Biochemist: The target is a peptidase S3 domain-containing protein from Salinirubellus, possibly just one domain of it: MSSRALVAYERPDGRYDTHEARGELLGSRITTRTPFGGRDRPVEPVPTERGVDRAALAARVAFGRHEALVLVAPDYDTRTFVALPFGVPDAASGTGALVESHGPGDESWLRGWVGGFRGALAEASARGLDAGEASDLLRAEAAGFEREGRTVLRPGGS

The starting nanobody, numbered sequentially along the chain, is: QVQLVESGGGSVQAGGSLRLSCVASGDIAGIFILGWFRQAPGKEREGVAALHRIIGSTYYADSVKGRFTVSLDNAKNTVYLQMNSLKPEDTALYYCAANQRYSNDVLSPGAYDYWGQGTQVTVSA

A model of the two together, with the target as the first chain:
């Protein structure tokens, strides 16, 4: 399945314009010379929504569709957050968290971690782990990343 | 802090069996993964068997599949390693390990923050 992301470009007033994108590791591809990721333009140049408050960005992520949120500062410094969906078995059936990664190696690791853990929870369903229990384990891991010092964004701010 | 104490090591003839125990104490409610590792003299520590405590999945190194079984008794906070059909190449110091986070790579020493002191297993030809 192709990876999808939401990319948010910060405006001078501190609000964001959101764009649909495809692919992984987009933070290193988005530069002043390649504002939409260069050749093949992985970032759609036409925004899907303009003027979104920073606090509302996490709510714009469609868990199950978007696997990342990328914030682009006016100087094109980027911050990448990997989606951690809480919905089980279907990622789209619930909300989630966005866990900041630091560089392409860390992004790859964190994406693998999310897939591995969600895969393990799917296997546990055969032994009686229900969707609520699985979701609670995912929420606990998001809190664990935050205790380790990562920035974690949540729709609705909790 | 988690403390781990292994026991059950000893000497056996090739083809024999041993059961190792590892008792966990301290901040054990948060333990997510438990693993068994072994180290022969002059060699690097290698993963033998592991389990996700809450999820219940088990994992084995190829060299021990079908011969070793890892299990957990939550009531006693004890993880076991049943070792059957032992071979001289299983001779090593066996370590119990634990971590309080999920990890994909449960047979890697790097996945574990807490370690026991080890228990010796010696298998004679």
């Amino acid at each position: 399945m192709s990876s999808r992301a939401l990319v948010a470009y910060e405006r001078p007033d501190g609000r964001y314009d959101t764009h649909e994108a495809r692919g992984e590791l987009l933070g290193s591809r988005i530069t002043t010379r390649t504002p939409f990721g260069g050749r093949d333009r992985p970032v759609e140049p036409v925004p899907t929504e303009r003027g979104v408050d920073r606090a509302a960005l996490a709510a714009r992520v469609a868990f199950g569709r978007h696997e990342a949120l990328v914030l682009v500062a006016p100087d094109y410094d980027t911050r990448t957050f990997v989606a951690l969906p809480f919905g089980v078995p279907d990622a789209a059936s619930g909300t989630g968290a966005l866990v900041e990664s630091h560089g392409p190696g860390d992004e790859s690791w964190l994406r693998g971690w999310v897939g591995g853990f969600r895969g393990a929870l799917a296997e546990a369903s055969a032994r009686g782990l229900d969707a609520g229990e699985a979701s609670d384990l995912l929420r606990a891991e998001a809190a664990g990343f935050e205790r380790e010092g990562r920035t974690v964004l949540r729709p609705g701010g909790s | 802090q988690v403390q781990l104490v292994e026991s059950g090591g000893g000497s056996v003839q090739a083809g024999g069996s041993l059961r190792l125990s590892c008792v966990a104490s301290g901040d054990i409610a948060g333990i997510f993964i438990l693993g068994w590792f072994r180290q022969a003299p002059g060699k690097e520590r290698e993963g033998v068997a592991a389990l996700h405590r809450i999820i219940g999945s088990t994992y084995y190194a190829d060299s021990v599949k079908g011969r070793f079984t890892v299990s957990l008794d939550n009531a006693k906070n004890t993880v076991y390693l049943q070792m059957n059909s032992l071979k001289p190449e299983d001779t090593a110091l066996y370590y119990c390990a634990a971590n309080q986070r999920y990890s994909n790579d449960v047979l890697s020493p790097g996945a574990y923050d807490y370690w026991g002191q080890g228990t010796q297993v010696t298998v004679s030809a």

Structural biologist: All structures and binding effects here are model predictions, not experimental findings.

Biochemist: With the starting design as the reference, what does Ile55→Met in the nanobody's CDR2 do?

Structural biologist: It ranks lower. Ile55 rests against the target's Phe117, Ala120 and Leu121, and its backbone hydrogen-bonds to Arg127. Methionine is also hydrophobic, but the variant has no reliable placement on the target, so the cause is unclear.

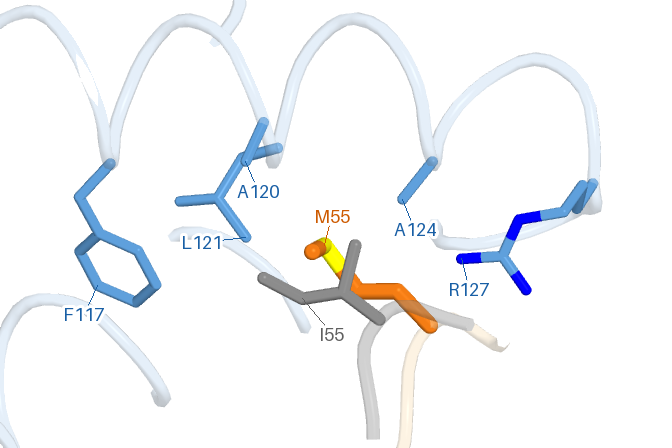
Ile55→Met overlaid on the reference pose near Phe117, Ala120, Leu121 and Arg127, with the old side chain gray, the new one orange and target residues blue. In every panel, a dashed line is a polar contact in that particular model; the text follows the consensus of the predictions, so the two can differ.

Biochemist: What about Ile54→Val in CDR2 together with Asn104→Tyr in CDR3?

Structural biologist: Computed binding goes down. In the reference, Ile54 lies against the target's Leu137 and Asn104 hydrogen-bonds to the backbone of target Gly112. Valine shortens one side chain and tyrosine greatly enlarges the other. No dependable pose emerges, and either mutation could be responsible.

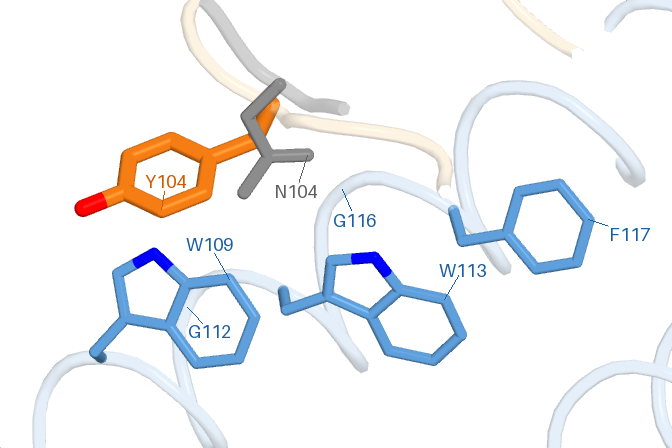
Asn104→Tyr beside target Gly112, Trp113 and Gly116.

Biochemist: And Asn104→Thr by itself?

Structural biologist: That is computed to be unfavorable, and the binding mode becomes uncertain. Threonine is polar too, but shorter and branched, so it may not reach the Gly112 backbone as the asparagine amide does.

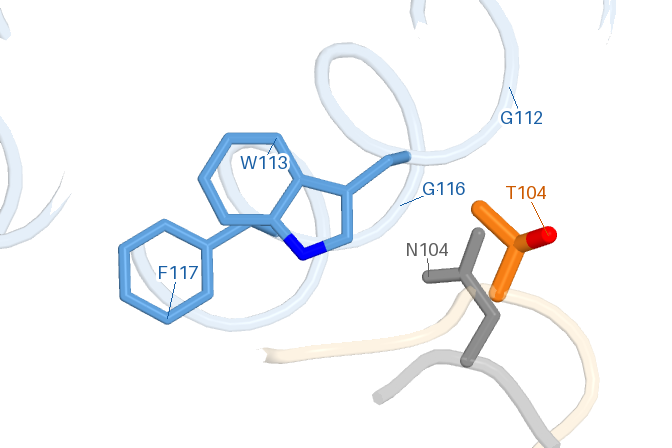
Asn104→Thr with target Gly112, Trp113, Gly116 and Phe117.

Biochemist: How does Phe32→Ser in CDR1 fare?

Structural biologist: Computed binding goes up sharply, and this variant becomes the reference. Phe32 sits against the target's Phe117, whereas serine only grazes Glu141. In CDR3, Asn104 now settles against Gly116, while Tyr102 gives up its hydrogen bonds to the backbone of Gly116 and Phe117. The contacts alone don't explain so large a gain, though removing the ring may let the loops seat better.

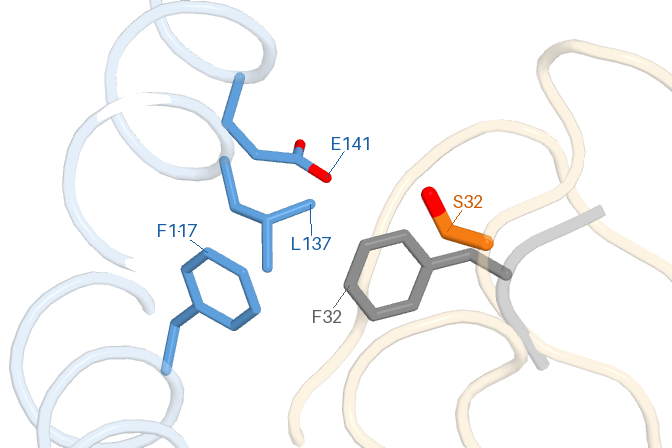
Phe32→Ser near target Phe117, Leu137 and Glu141.

Biochemist: With Ser32 in place, what does His52→Trp in CDR2 do?

Structural biologist: It ranks much lower. His52 only brushes the target's Phe117, while tryptophan presses against Phe117, Ala120 and Leu121. Meanwhile the nanobody's Tyr102 loses its packing with Trp113 and Gly116. The larger ring appears to gain its contacts at the expense of CDR3's fit.

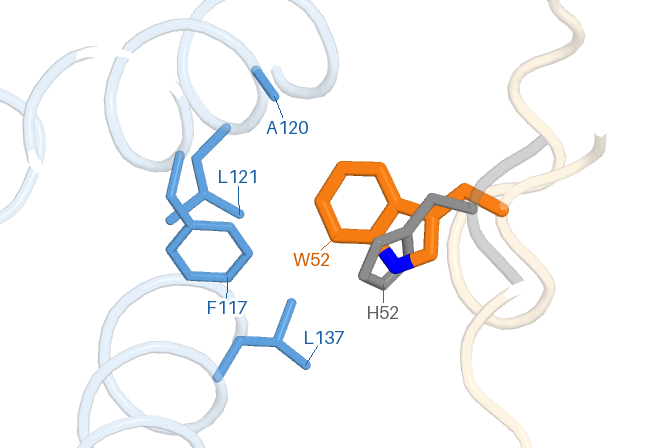
His52→Trp among target Phe117, Ala120, Leu121 and Leu137.

Biochemist: Suppose CDR3 takes both Arg101→Asn and Tyr102→Gln.

Structural biologist: Computed binding drops steeply. Arg101 forms salt bridges with the target's Glu141 and Glu148 and lies along Gly144 and Phe145. Tyr102 covers Trp113, Gly116 and Phe117, and makes backbone hydrogen bonds with Trp113 and Glu141. The pair removes both a charge and an aromatic ring, leaving no convincing pose and no way to apportion the loss.

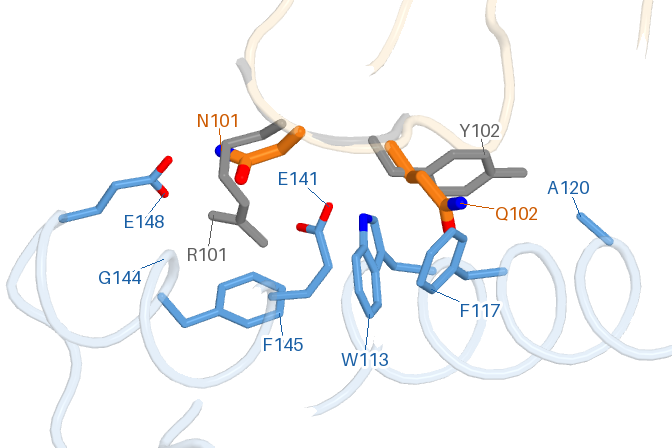
Arg101→Asn and Tyr102→Gln overlaid on the reference pose, near target Trp113, Phe117, Glu141 and Glu148.

Biochemist: What if the only mutation is Arg101→Tyr?

Structural biologist: It is computed to be strongly unfavorable, with no well-defined complex. Tyrosine offers bulk and a hydroxyl, but cannot form salt bridges. That suggests the target's Glu141 and Glu148 need a positive partner.

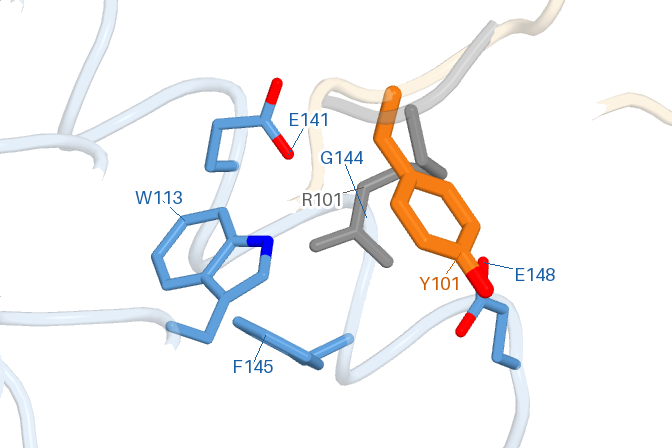
Arg101→Tyr overlaid on the reference pose by target Glu141, Phe145 and Glu148.

Biochemist: How about Ile54→Phe combined with Arg101→Asn?

Structural biologist: The pair ranks far lower, and its placement is unresolved. Phenylalanine puts a ring where Ile54 meets the target's Leu137, while asparagine is short and neutral where arginine reaches the glutamates. Losing the charge could be enough, so this says little about Phe54.

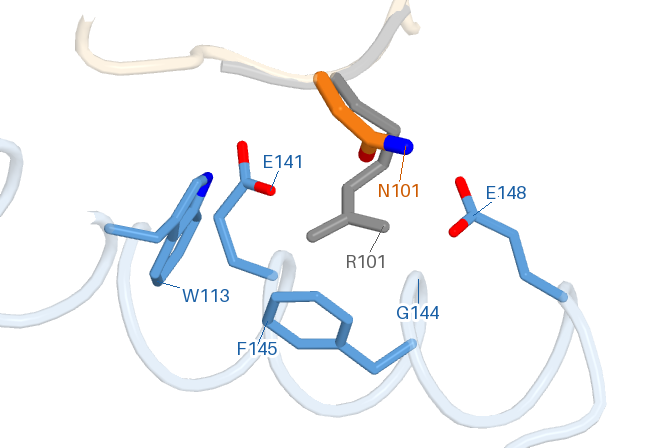
Arg101→Asn overlaid on the reference pose, facing target Glu141, Gly144 and Glu148.

Biochemist: What does Asn104→Tyr do alone, on the Ser32 reference?

Structural biologist: Computed binding goes down a long way, and no trustworthy pose remains. Asn104 bonds to the target's Gly112 backbone and nestles against Gly116. Glycines let a neighbor come very close to a helix, and a tyrosine ring is probably too large for that approach.

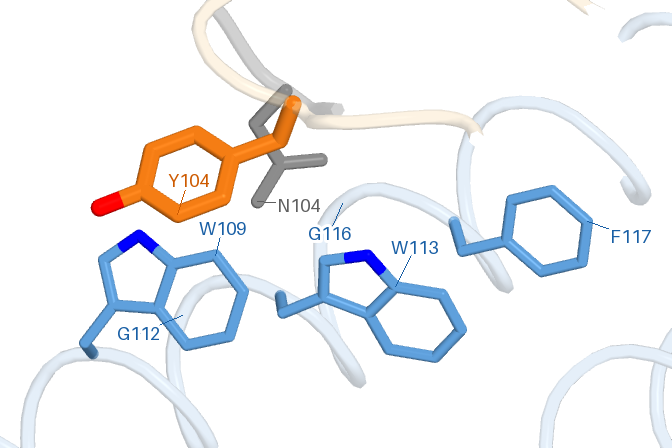
Asn104→Tyr alongside target Trp109, Gly112, Trp113 and Gly116.

Biochemist: And Ser32→Asn with Ile54→Asn?

Structural biologist: Together they are computed to be very unfavorable. Asn32 hydrogen-bonds to the target's Glu141, and Asn54 still touches Leu137. However, Arg101 loses its Glu141 salt bridge and its packing on Gly144 and Glu148, moving against Trp109 and Trp113, while Tyr102 picks up Ala120. Asn32 may compete with arginine for the glutamate, but a polar amide beside Leu137 could also be costly.

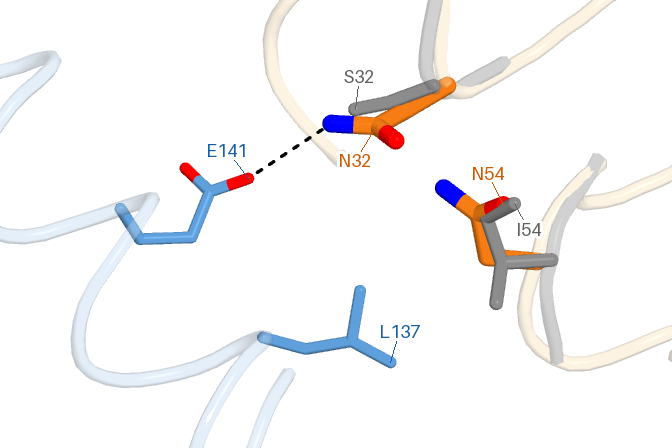
Ser32→Asn and Ile54→Asn with target Leu137 and Glu141.

Biochemist: What comes of Arg101→Gly plus Asn104→Lys?

Structural biologist: That variant ranks much lower and has no settled position on the target. Glycine removes the side chain that pairs with the glutamates, and lysine puts a long, charged chain where a compact amide meets Gly112. A positive charge elsewhere in the loop apparently doesn't compensate, though the effects can't be separated.

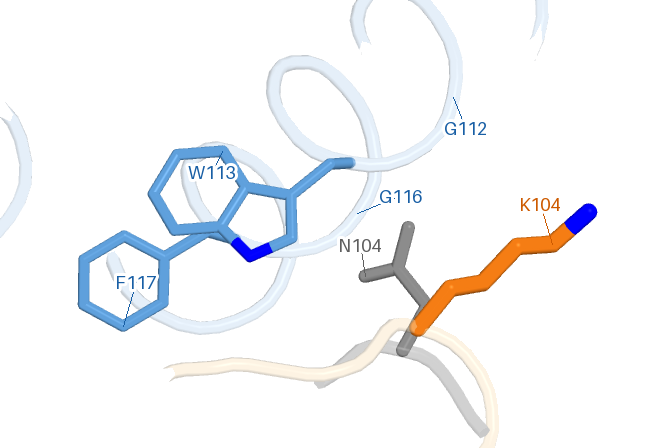
Asn104→Lys overlaid on the reference pose near target Gly112, Trp113 and Gly116.

Biochemist: What about Ile55→Leu together with Asn104→Gly?

Structural biologist: Computed binding falls heavily. In this reference, Ile55 contacts the target's Phe117, Leu121 and Ala124. Leucine keeps the hydrophobic character with different branching, while glycine discards the amide at 104. The pose is too uncertain to show which matters more.

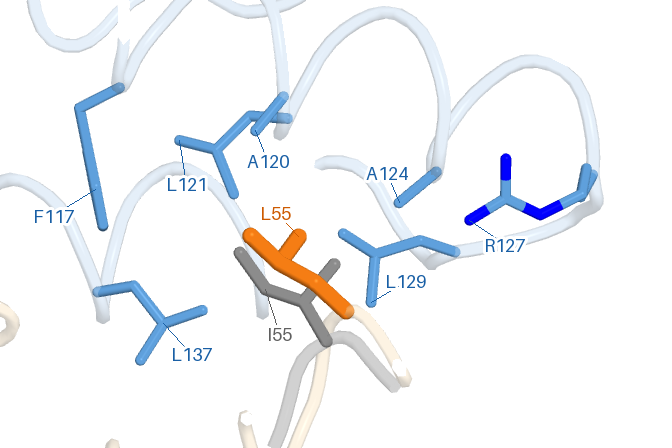
Ile55→Leu near target Phe117, Leu121 and Ala124.

Biochemist: How does Arg101→Leu compare with the reference?

Structural biologist: It ranks far lower, without a credible binding mode. Leucine might mimic the nonpolar stem of arginine along the target's Gly144 and Phe145, but offers nothing to Glu141 or Glu148. As with tyrosine, the missing charge is the likely problem.

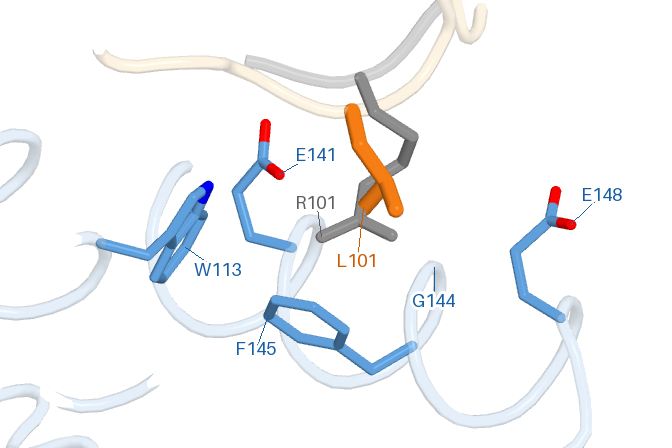
Arg101→Leu with target Glu141, Gly144, Phe145 and Glu148.

Biochemist: And Tyr102→Gln, with Arg101 kept?

Structural biologist: It is computed to be highly unfavorable, and the complex is poorly defined. Glutamine could in principle keep the backbone hydrogen bonds, but it lacks a broad ring to lay against the target's Trp113 and Phe117. That aromatic packing seems important in its own right.

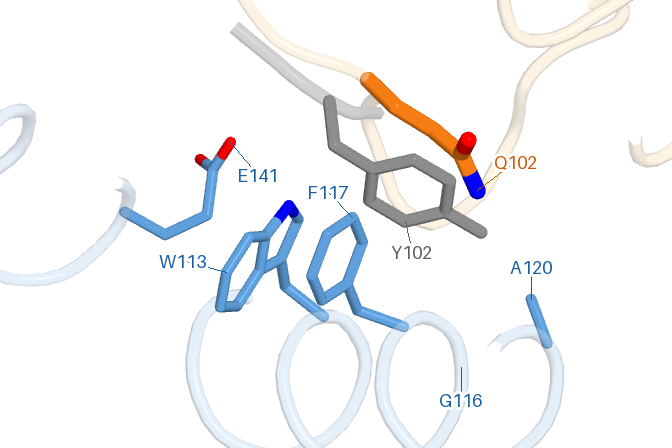
Tyr102→Gln beside target Trp113, Gly116 and Phe117.

Biochemist: What happens with Ile28→Thr in CDR1 and Tyr102→Trp in CDR3?

Structural biologist: Computed binding goes up, and both mutations carry forward into the new reference. Trp102 keeps the backbone hydrogen bonds with the target's Trp113 and Glu141 and the packing on Trp113 and Phe117, while trading Gly116 for Ala120. Residue 28 has no persistent target contact in either form. The larger ring is a plausible source of the gain, but no variant isolates it.

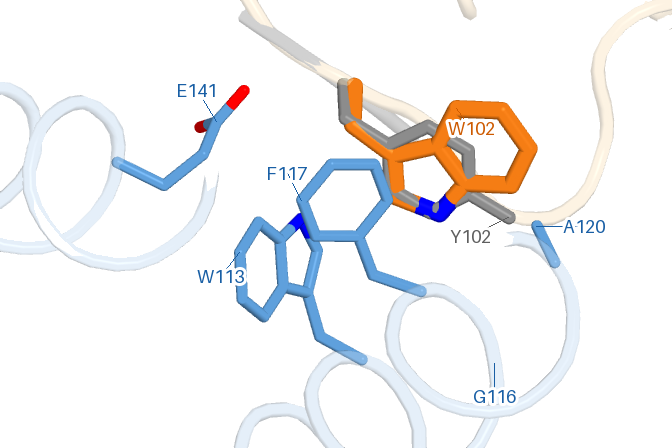
Tyr102→Trp with target Trp113, Phe117, Ala120 and Glu141.

Biochemist: From there, what do Arg101→His and Asn104→Ser do?

Structural biologist: They rank much lower, with no reliable pose. Here Arg101 hydrogen-bonds to the target's Glu141 backbone as well as making its salt bridges. Histidine is shorter and mostly uncharged at neutral pH, and serine has less reach toward Gly112 than asparagine. Either could account for the decline.

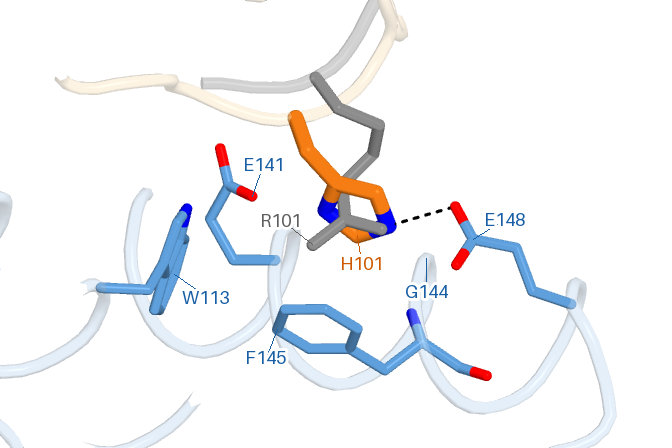
Arg101→His near target Glu141, Phe145 and Glu148.

Biochemist: What does Ile55→Met do now that Thr28, Ser32 and Trp102 are present?

Structural biologist: It is computed to be favorable, and becomes the reference. Ile55 in this background contacts the target's Ala120, Leu121, Ala124 and Leu129. Methionine keeps Ala120, Leu121 and Ala124, and exchanges Leu129 for Phe117. The same mutation ranks lower in the starting design, so its value depends on its surroundings. Perhaps the flexible chain fits only once the neighboring loops have changed.

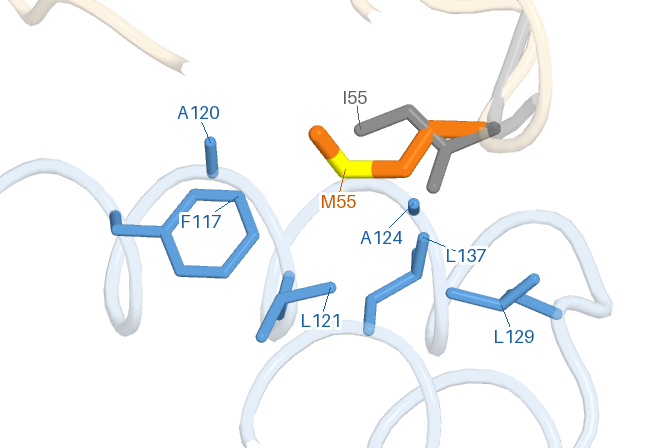
Ile55→Met among target Phe117, Ala120, Leu121, Ala124 and Leu129.

Biochemist: And Trp102→Lys?

Structural biologist: Computed binding goes down sharply, and the nanobody's placement becomes doubtful. Lysine replaces the broad indole against the target's Trp113, Phe117 and Ala120 with a narrow, charged chain. Like glutamine, it probably covers that nonpolar surface poorly, even with Glu141 nearby.

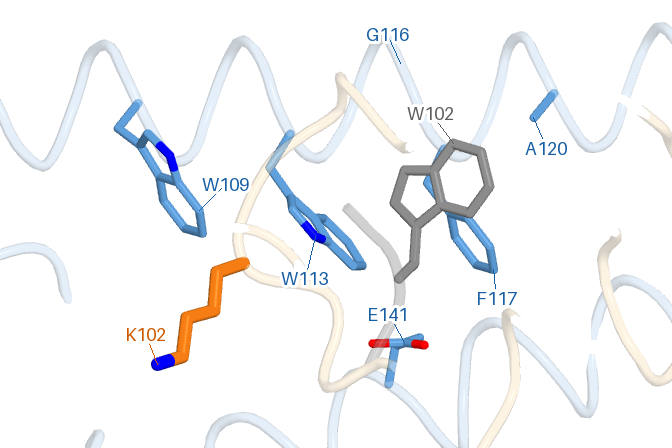
Trp102→Lys overlaid on the reference pose by target Trp113, Phe117, Ala120 and Glu141.

Biochemist: Which design ranks highest overall?

Structural biologist: The one carrying Ile28→Thr, Phe32→Ser, Ile55→Met and Tyr102→Trp. It ranks far higher than the starting design, and its interface is predicted with confidence. Its sequence is: QVQLVESGGGSVQAGGSLRLSCVASGDTAGISILGWFRQAPGKEREGVAALHRIMGSTYYADSVKGRFTVSLDNAKNTVYLQMNSLKPEDTALYYCAANQRWSNDVLSPGAYDYWGQGTQVTVSA

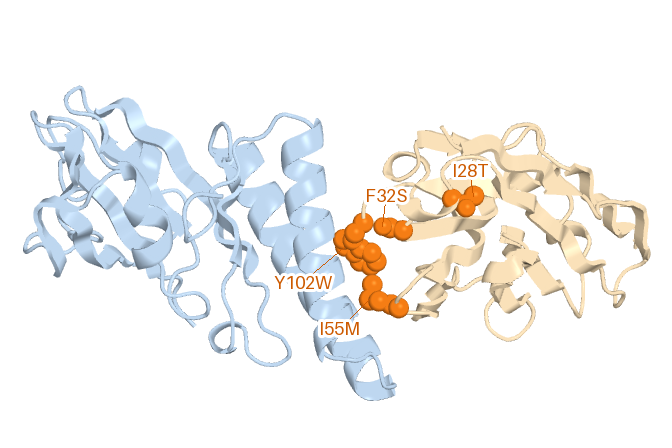
The whole final complex, with the target pale blue, the nanobody pale orange and the side chains that differ from the start as orange spheres.

Biochemist: So what does this target want from a binder?

Structural biologist: The predictions favor CDR3 and CDR2 working together on a largely helical surface. In CDR3, they favor arginine at 101, whose length and charge suit the target's Glu141 and Glu148. Position 102 calls for a large aromatic side chain against Trp113 and Phe117, with tryptophan also reaching Ala120. At 104, asparagine supplies a compact amide for the Gly112 backbone while fitting close to Gly116.

In CDR2, the favored arrangement has a hydrophobic residue at 55 against the target's Phe117, Ala120, Leu121 and Ala124, with methionine preferred only in the later background. The nanobody's His52 and Ile54 contact target Leu137, and its Ser57 hydrogen-bonds to target Arg127. Ile54 is never changed alone, so its requirements are less certain. In CDR1, a small serine at 32 is favored over phenylalanine.

The predictions argue against losing the charge at 101, replacing the ring at 102 with a polar or charged chain, exchanging Asn104, or putting tryptophan at 52. A new contact seems to be worth little here if it comes with a disturbance of Arg101 or pulls the aromatic residue at 102 off the target's Trp113.